# Designing a minibinder for a LysR family regulatory protein

The target is a regulatory helix-turn-helix LysR family protein from Gammaproteobacteria.

Target sequence: MRDLPPTATLRAFEVATRHTTFTSAAQELHVTQSAVSHQLKHLEALWGLQLFERGKSLSLTPAGVHWRPS

Starting binder sequence: SLPDVTSMSLEELQELFREEMRKMVRYYRERMEKAGEEERKEIFAEYLRSSFRYIIAVLEQLKGNGDKYGGLSEEDLLKIFLEIQKEVMAE

Co-folded model of the target and the binder:
Amino acid sequence: MRDLPPTATLRAFEVATRHTTFTSAAQELHVTQSAVSHQLKHLEALWGLQLFERGKSLSLTPAGVHWRPS
Amino acid sequence: SLPDVTSMSLEELQELFREEMRKMVRYYRERMEKAGEEERKEIFAEYLRSSFRYIIAVLEQLKGNGDKYGGLSEEDLLKIFLEIQKEVMAE
């Protein structure tokens, strides 16, 4: 599998939000599932929040639901 | 749309980026205020996708200009985005 390009973290995120599985996201990116997972974990560490719920399917966490201004 | 970065200083580019990000964050904040719980999840996903697509587009233009803007990385733009998000959410 090829390495992700320099914007890999942001691209992995963008692709992941359009797919329901790591497998389909990895297929679009032409990388392994673990490469996608690693990039999403990196973004979440930078953000200080878990952005995706893990399991059989990918989905954004409720963080977005609580993102409203006070 | 994408700015023409070839005519801008680093400071001017950063300020343009901040202004565009504020507009995007405010736009999605307003949409989320009007939305029901289920719609908010989709709007938040759209918000992140649109914001990150814009950042990617800016980074692609920076790469095309060699070392002119050599201090701006993906991490730098992400940190600025997080700052702007926090700023708008505190309004």

The structures and binding effects described here may be plausible, but all are computed and none is measured.

## Methionine in place of Ile55

How does the starting design fare with this change in the binder's second helix?

Result: The predicted effect is strongly positive, and this design becomes the incumbent. The model cannot place the starting binder reliably, but Met55 now rests against target Leu10. Its longer, flexible side chain may reach that hydrophobic surface more easily than branched isoleucine.

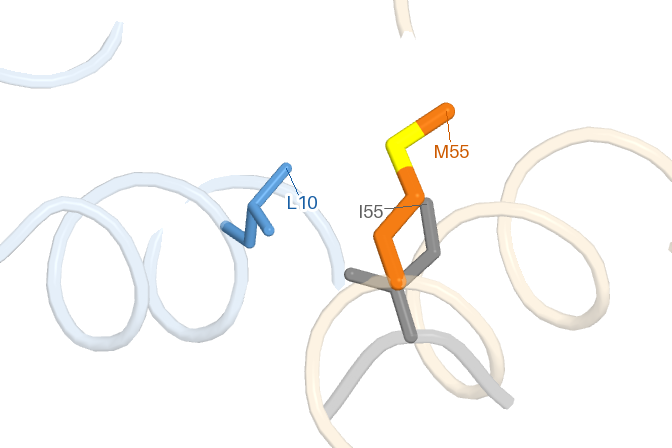
Methionine in place of Ile55 beside target Leu10, with the old side chain gray, the new one orange and target residues blue. In every panel, a dashed line is a polar contact in that particular model; the text counts only contacts that most of the models share.

## Tryptophan in place of Phe44

What does a larger ring do in the same helix?

Result: It is predicted to strengthen binding and is kept. Phenylalanine lies against target Gly64 and Trp67. Tryptophan covers Leu60, Ala63, His66 and Trp67 and hydrogen-bonds to the backbone of Thr61. The broader ring and its NH donor probably both help.

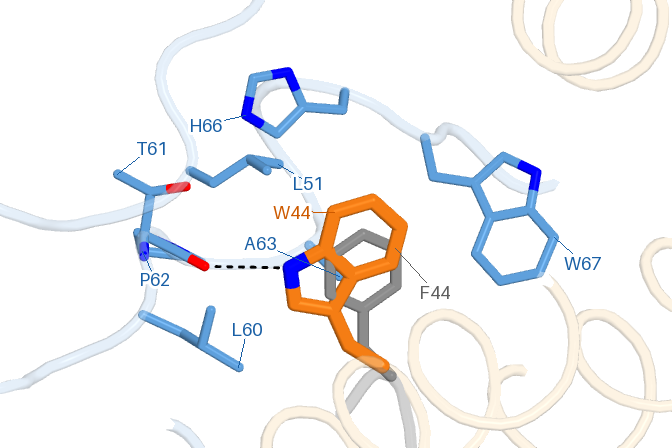
Tryptophan in place of Phe44, with target Leu60, Thr61, Ala63, His66 and Trp67.

## Valine in place of Phe52

What if a ring farther along that helix gives way to a small side chain?

Result: The design is expected to be a stronger binder and becomes the incumbent. Valine keeps target Leu10, Phe13 and Trp47 but gives up Leu43. Although some contacts elsewhere lapse, binder Leu48 gains target Leu60, and binder Arg49 reaches target Thr17 and Arg18. Less bulk may let the helix settle better.

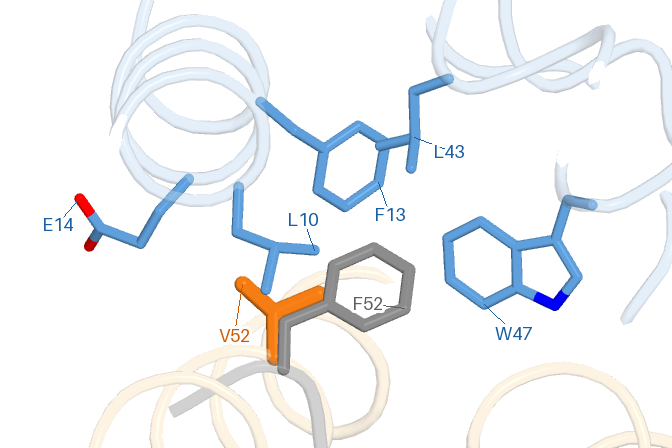
Valine in place of Phe52, with target Leu10, Phe13, Leu43 and Trp47.

## Asparagine in place of Leu82

How does a polar amide fare here in the binder's third helix?

Result: Binding is predicted to weaken sharply, so leucine stays. Asparagine hydrogen-bonds to target Trp47 but loses leucine's packing against Leu46 and Trp47, and binder Gln85 loses its own bond to Trp47. Polar contacts seem a poor trade for covering this hydrophobic patch.

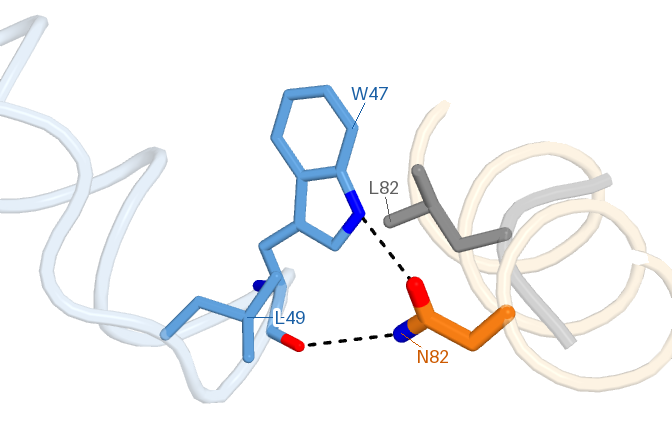
Asparagine in place of Leu82 near target Trp47 and Leu49, with the old binder laid onto the new pose.

## Aspartate in place of Gln85

What about an acid one turn farther on?

Result: The predicted effect is strongly negative, and the change is dropped. Glutamine both touches and hydrogen-bonds to target Trp47, whereas aspartate bonds to His66 instead. Binder Val52 also loses Trp47. A charged carboxylate may suit the edge of this aromatic ring less than a neutral amide.

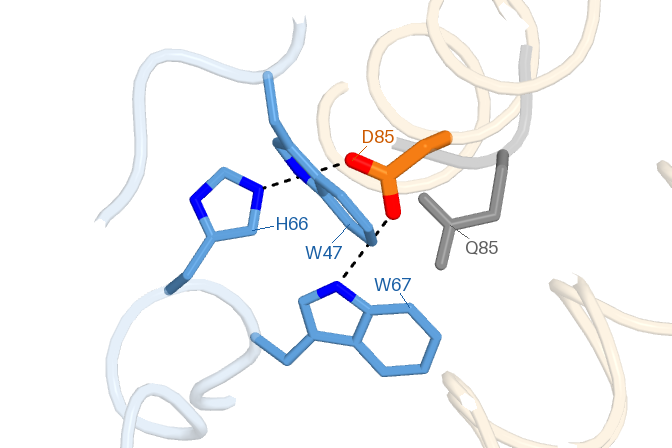
Aspartate in place of Gln85, with target Trp47, His66 and Trp67.

## Phenylalanine in place of Glu75

What does an aromatic ring do earlier in the third helix?

Result: The variant is less likely to bind, by the model, so glutamate stays. Glutamate touches target Leu46, and phenylalanine adds Pro5, Pro6 and His42. Far away, however, binder Trp44 loses its hydrogen bond to target Thr61. The local gain may come at the cost of the overall fit.

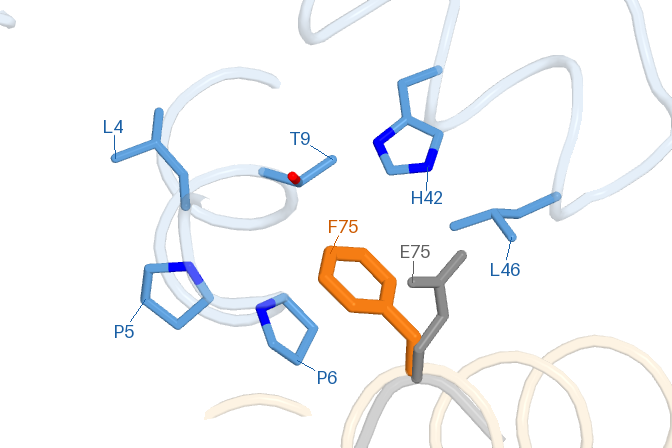
Phenylalanine in place of Glu75, with target Pro5, Pro6, His42 and Leu46.

## Asparagine in place of Gln85

How does a shorter amide compare at this third-helix position?

Result: The change is predicted to boost binding and joins the incumbent. Asparagine keeps glutamine's packing and hydrogen bond with target Trp47, while binder Lys86 stops resting on that residue. The contacts do not explain the gain, though comparison with similarly sized aspartate suggests that the neutral amide matters.

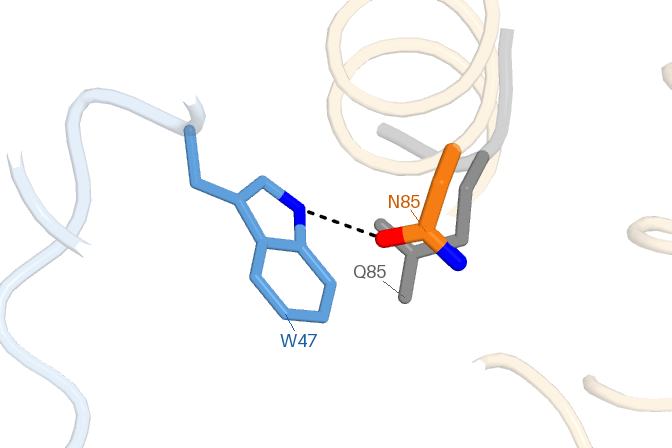
Asparagine in place of Gln85, beside target Trp47.

## Tyrosine in place of Glu74

What happens with a phenol ring near the start of the third helix?

Result: This is expected to be a much weaker binder and is set aside. Glutamate lies against target Pro6, but with tyrosine the model finds no dependable binding arrangement. Added bulk or lost charge could be responsible.

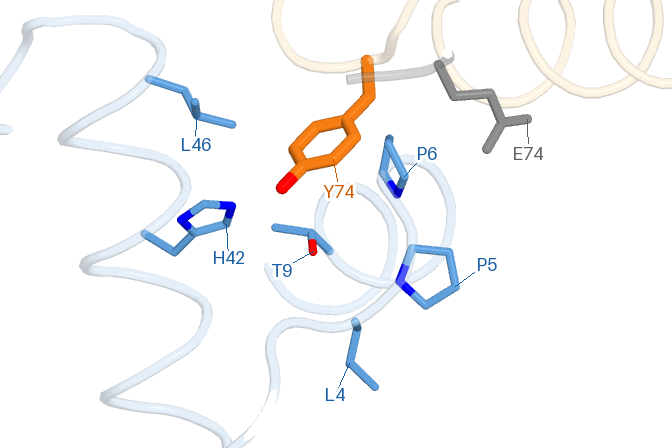
Tyrosine in place of Glu74 near target Pro6, His42 and Leu46, with the variant laid onto the earlier design's pose.

## Lysine in place of Trp44

What does a flexible, charged chain do at this second-helix site?

Result: It is predicted to diminish binding greatly, so tryptophan remains. Lysine touches only target Val65, giving up Leu60, Ala63, His66, Trp67 and the bond to Thr61. A slender cation presumably cannot cover the surface that the broad ring does.

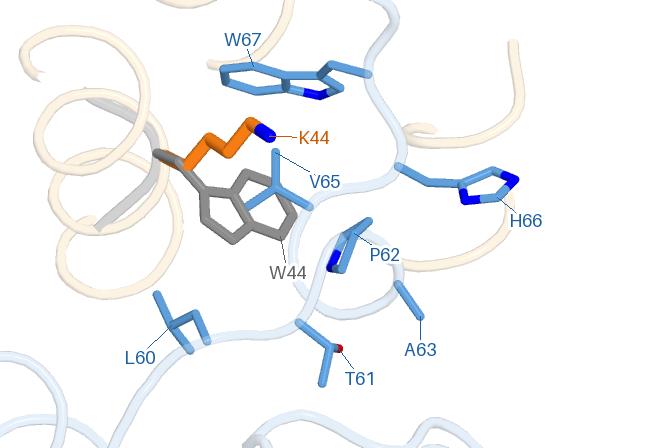
Lysine in place of Trp44, with target Leu60, Thr61, Ala63, Val65, His66 and Trp67.

## Phenylalanine in place of Tyr47

What follows from removing this hydroxyl in the binder's second helix?

Result: Predicted binding is essentially unchanged, and the incumbent keeps tyrosine. Either ring lies against target Trp67, so the hydroxyl appears to add little.

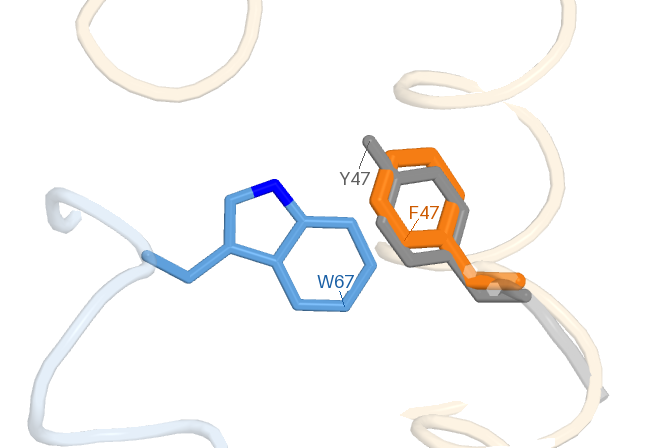
Phenylalanine in place of Tyr47, beside target Trp67.

## Glutamate in place of Tyr28

How does an acid compare with a ring in the binder's first helix?

Result: The predicted effect is negative, and tyrosine stays. Both residues touch target Trp67, but a flat aromatic ring probably makes a better partner for tryptophan than a charged chain does.

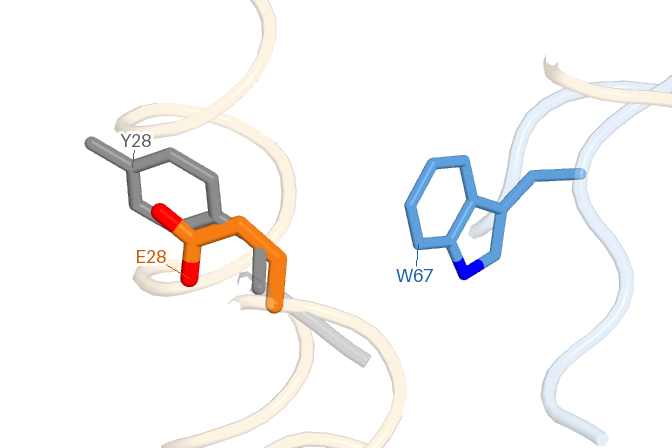
Glutamate in place of Tyr28, beside target Trp67.

## Isoleucine in place of Val25

What does one more carbon do a turn earlier in that helix?

Result: The model sees no real difference in binding, so valine stays. Valine touches target Trp67, while isoleucine makes no lasting contact. Binder Met32 also leaves target Ala63. Neither contact seems essential.

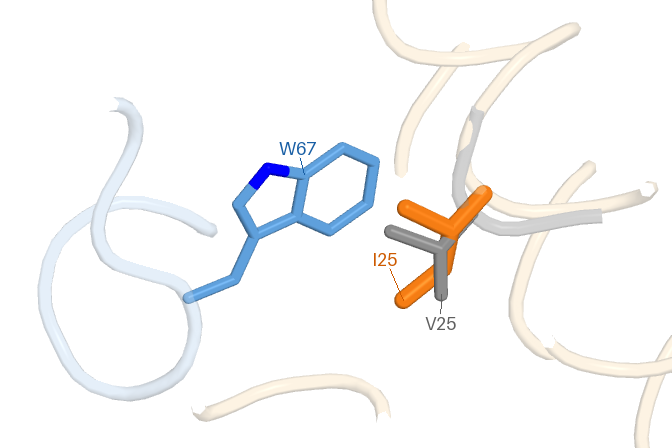
Isoleucine in place of Val25, near target Trp67.

## Arginine in place of Glu91

What comes of reversing the charge at the binder's C-terminus?

Result: The variant is far less likely to bind, by the model, and is discarded. Glutamate only grazes target Arg68, and arginine has no stable partner. The binder shifts, with its Trp44 losing target Leu60 and His66. Repulsion from Arg68 may contribute, but so faint a contact hardly explains the size of the effect.

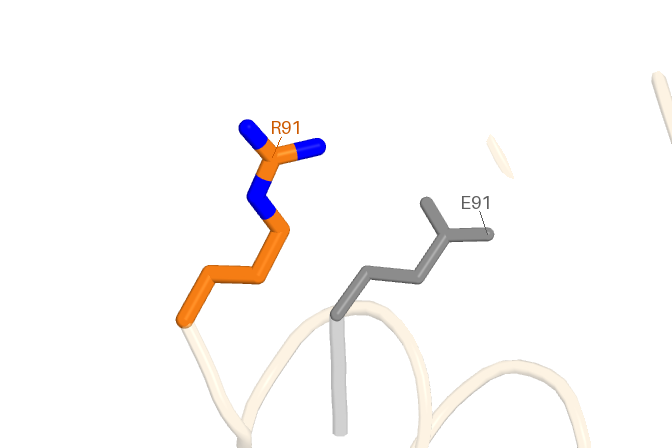
Arginine in place of Glu91, with the old binder laid onto the new pose and no target residue close enough to draw.

## Glutamine in place of Lys63

What about a neutral residue in the loop after the binder's second helix?

Result: Binding is predicted to weaken greatly, so lysine is retained. Lysine brushes target Thr7, and glutamine brushes Pro6. The binder moves, parting its Tyr28 from target Trp67 and its Trp44 from target Leu60. The loop's marginal contacts do not reveal why.

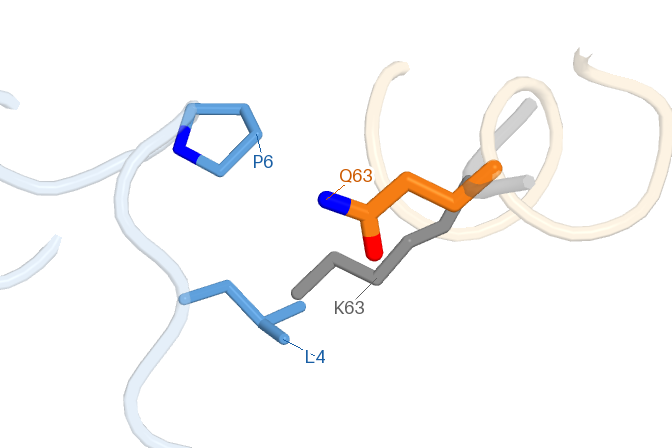
Glutamine in place of Lys63 near target Leu4 and Pro6, with the old binder laid onto the new pose.

## Phenylalanine in place of Trp44

How does the original second-helix residue fare in the current incumbent?

Result: The predicted effect is negative, and tryptophan stays. Phenylalanine touches only target Gly64, losing the broad packing and the bond to Thr61. This step agrees with the earlier ones here, in which the model prefers tryptophan to both a smaller ring and a charged chain.

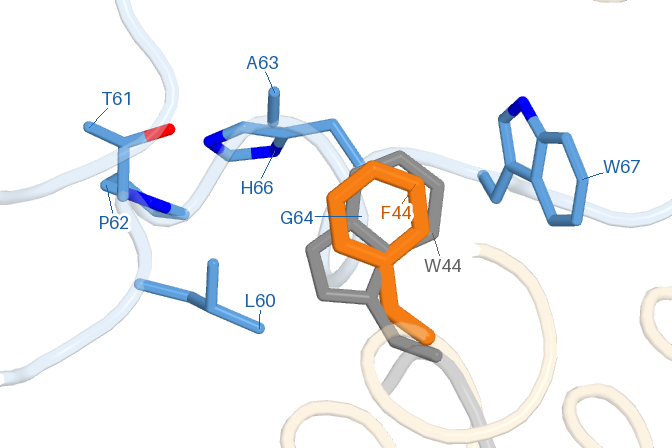
Phenylalanine in place of Trp44, with target Leu60, Thr61, Ala63, Gly64, His66 and Trp67.

## Methionine in place of Arg29

What does a long, uncharged side chain do here in the first helix?

Result: The design is expected to be a far weaker binder and is not kept. Arginine lies against target Trp67 and hydrogen-bonds to the backbone of Arg68. Methionine touches both but cannot donate that bond, and binder Trp44 loses target Leu60 and its bond to Thr61. Arginine may hold this end of the interface in register.

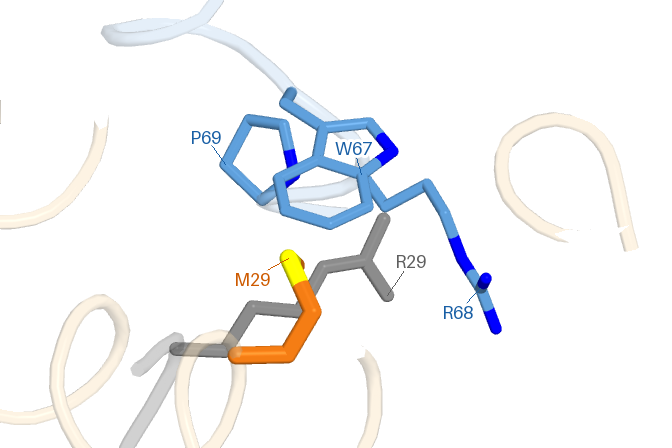
Methionine in place of Arg29, with target Trp67, Arg68 and Pro69.

## Tryptophan in place of Glu74

How does a fused ring fare near the start of the third helix?

Result: It is predicted to diminish binding sharply, so glutamate stays. Where glutamate rests on target Pro6, tryptophan, like tyrosine, leaves the model unable to place the binder reliably. This site seems to disfavor large rings, although the lost charge could also matter.

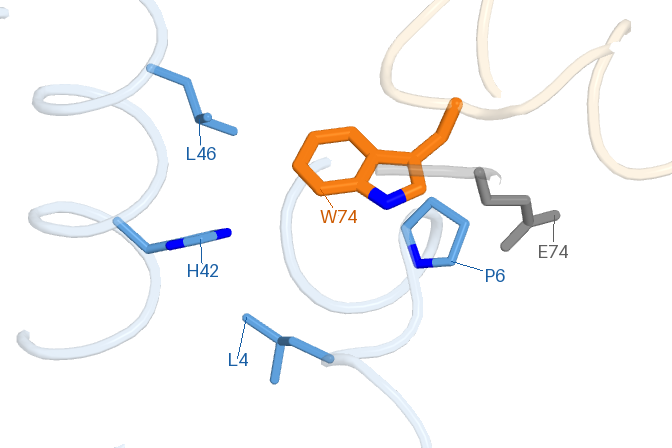
Tryptophan in place of Glu74, near target Leu4, Pro6, His42 and Leu46.

## The final design

The best design overall carries methionine in place of Ile55, tryptophan in place of Phe44, valine in place of Phe52 and asparagine in place of Gln85. It is expected to be a much stronger binder than the starting design, and its interface is modelled with confidence.

Final binder sequence: SLPDVTSMSLEELQELFREEMRKMVRYYRERMEKAGEEERKEIWAEYLRSSVRYMIAVLEQLKGNGDKYGGLSEEDLLKIFLEINKEVMAE

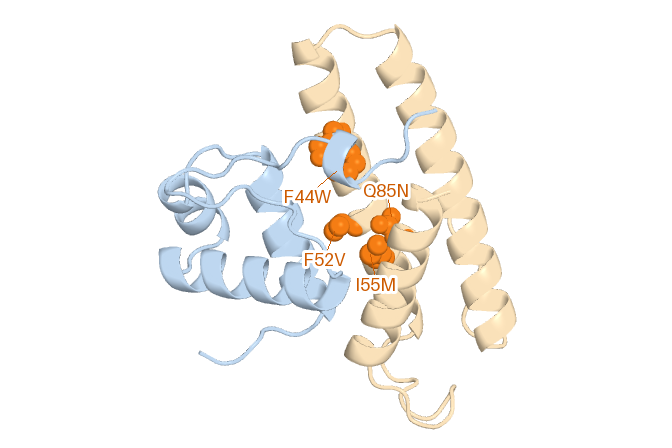
The whole final complex, with the target pale blue, the binder pale orange and side chains that differ from the start shown as orange spheres.

## What does this target want from a binder?

The predictions favor hydrophobic cover for two target patches. Around Leu10, Phe13, Leu46 and Trp47, the binder does best with flexible Met55, compact Val52 and nonpolar Leu82, edged by the neutral amide of Asn85. From target Leu60 to Trp67, the model prefers binder Trp44 for its breadth and backbone hydrogen bond, with aromatic Tyr28 against Trp67 and Arg29 bonding to the backbone of target Arg68. Binder position 47 accepts tyrosine or phenylalanine, and position 25 valine or isoleucine.

Binder Arg53 and Glu60 form modelled salt bridges with target Glu14 and Arg11, respectively, though no step tests them.

The predictions discourage aromatic rings at binder positions 52, 74 and 75, asparagine at 82, acids at 28 and 85, methionine at 29, and lysine or phenylalanine at 44. They also favor leaving binder Lys63 and Glu91 alone, even though both sit at the fringe of the interface.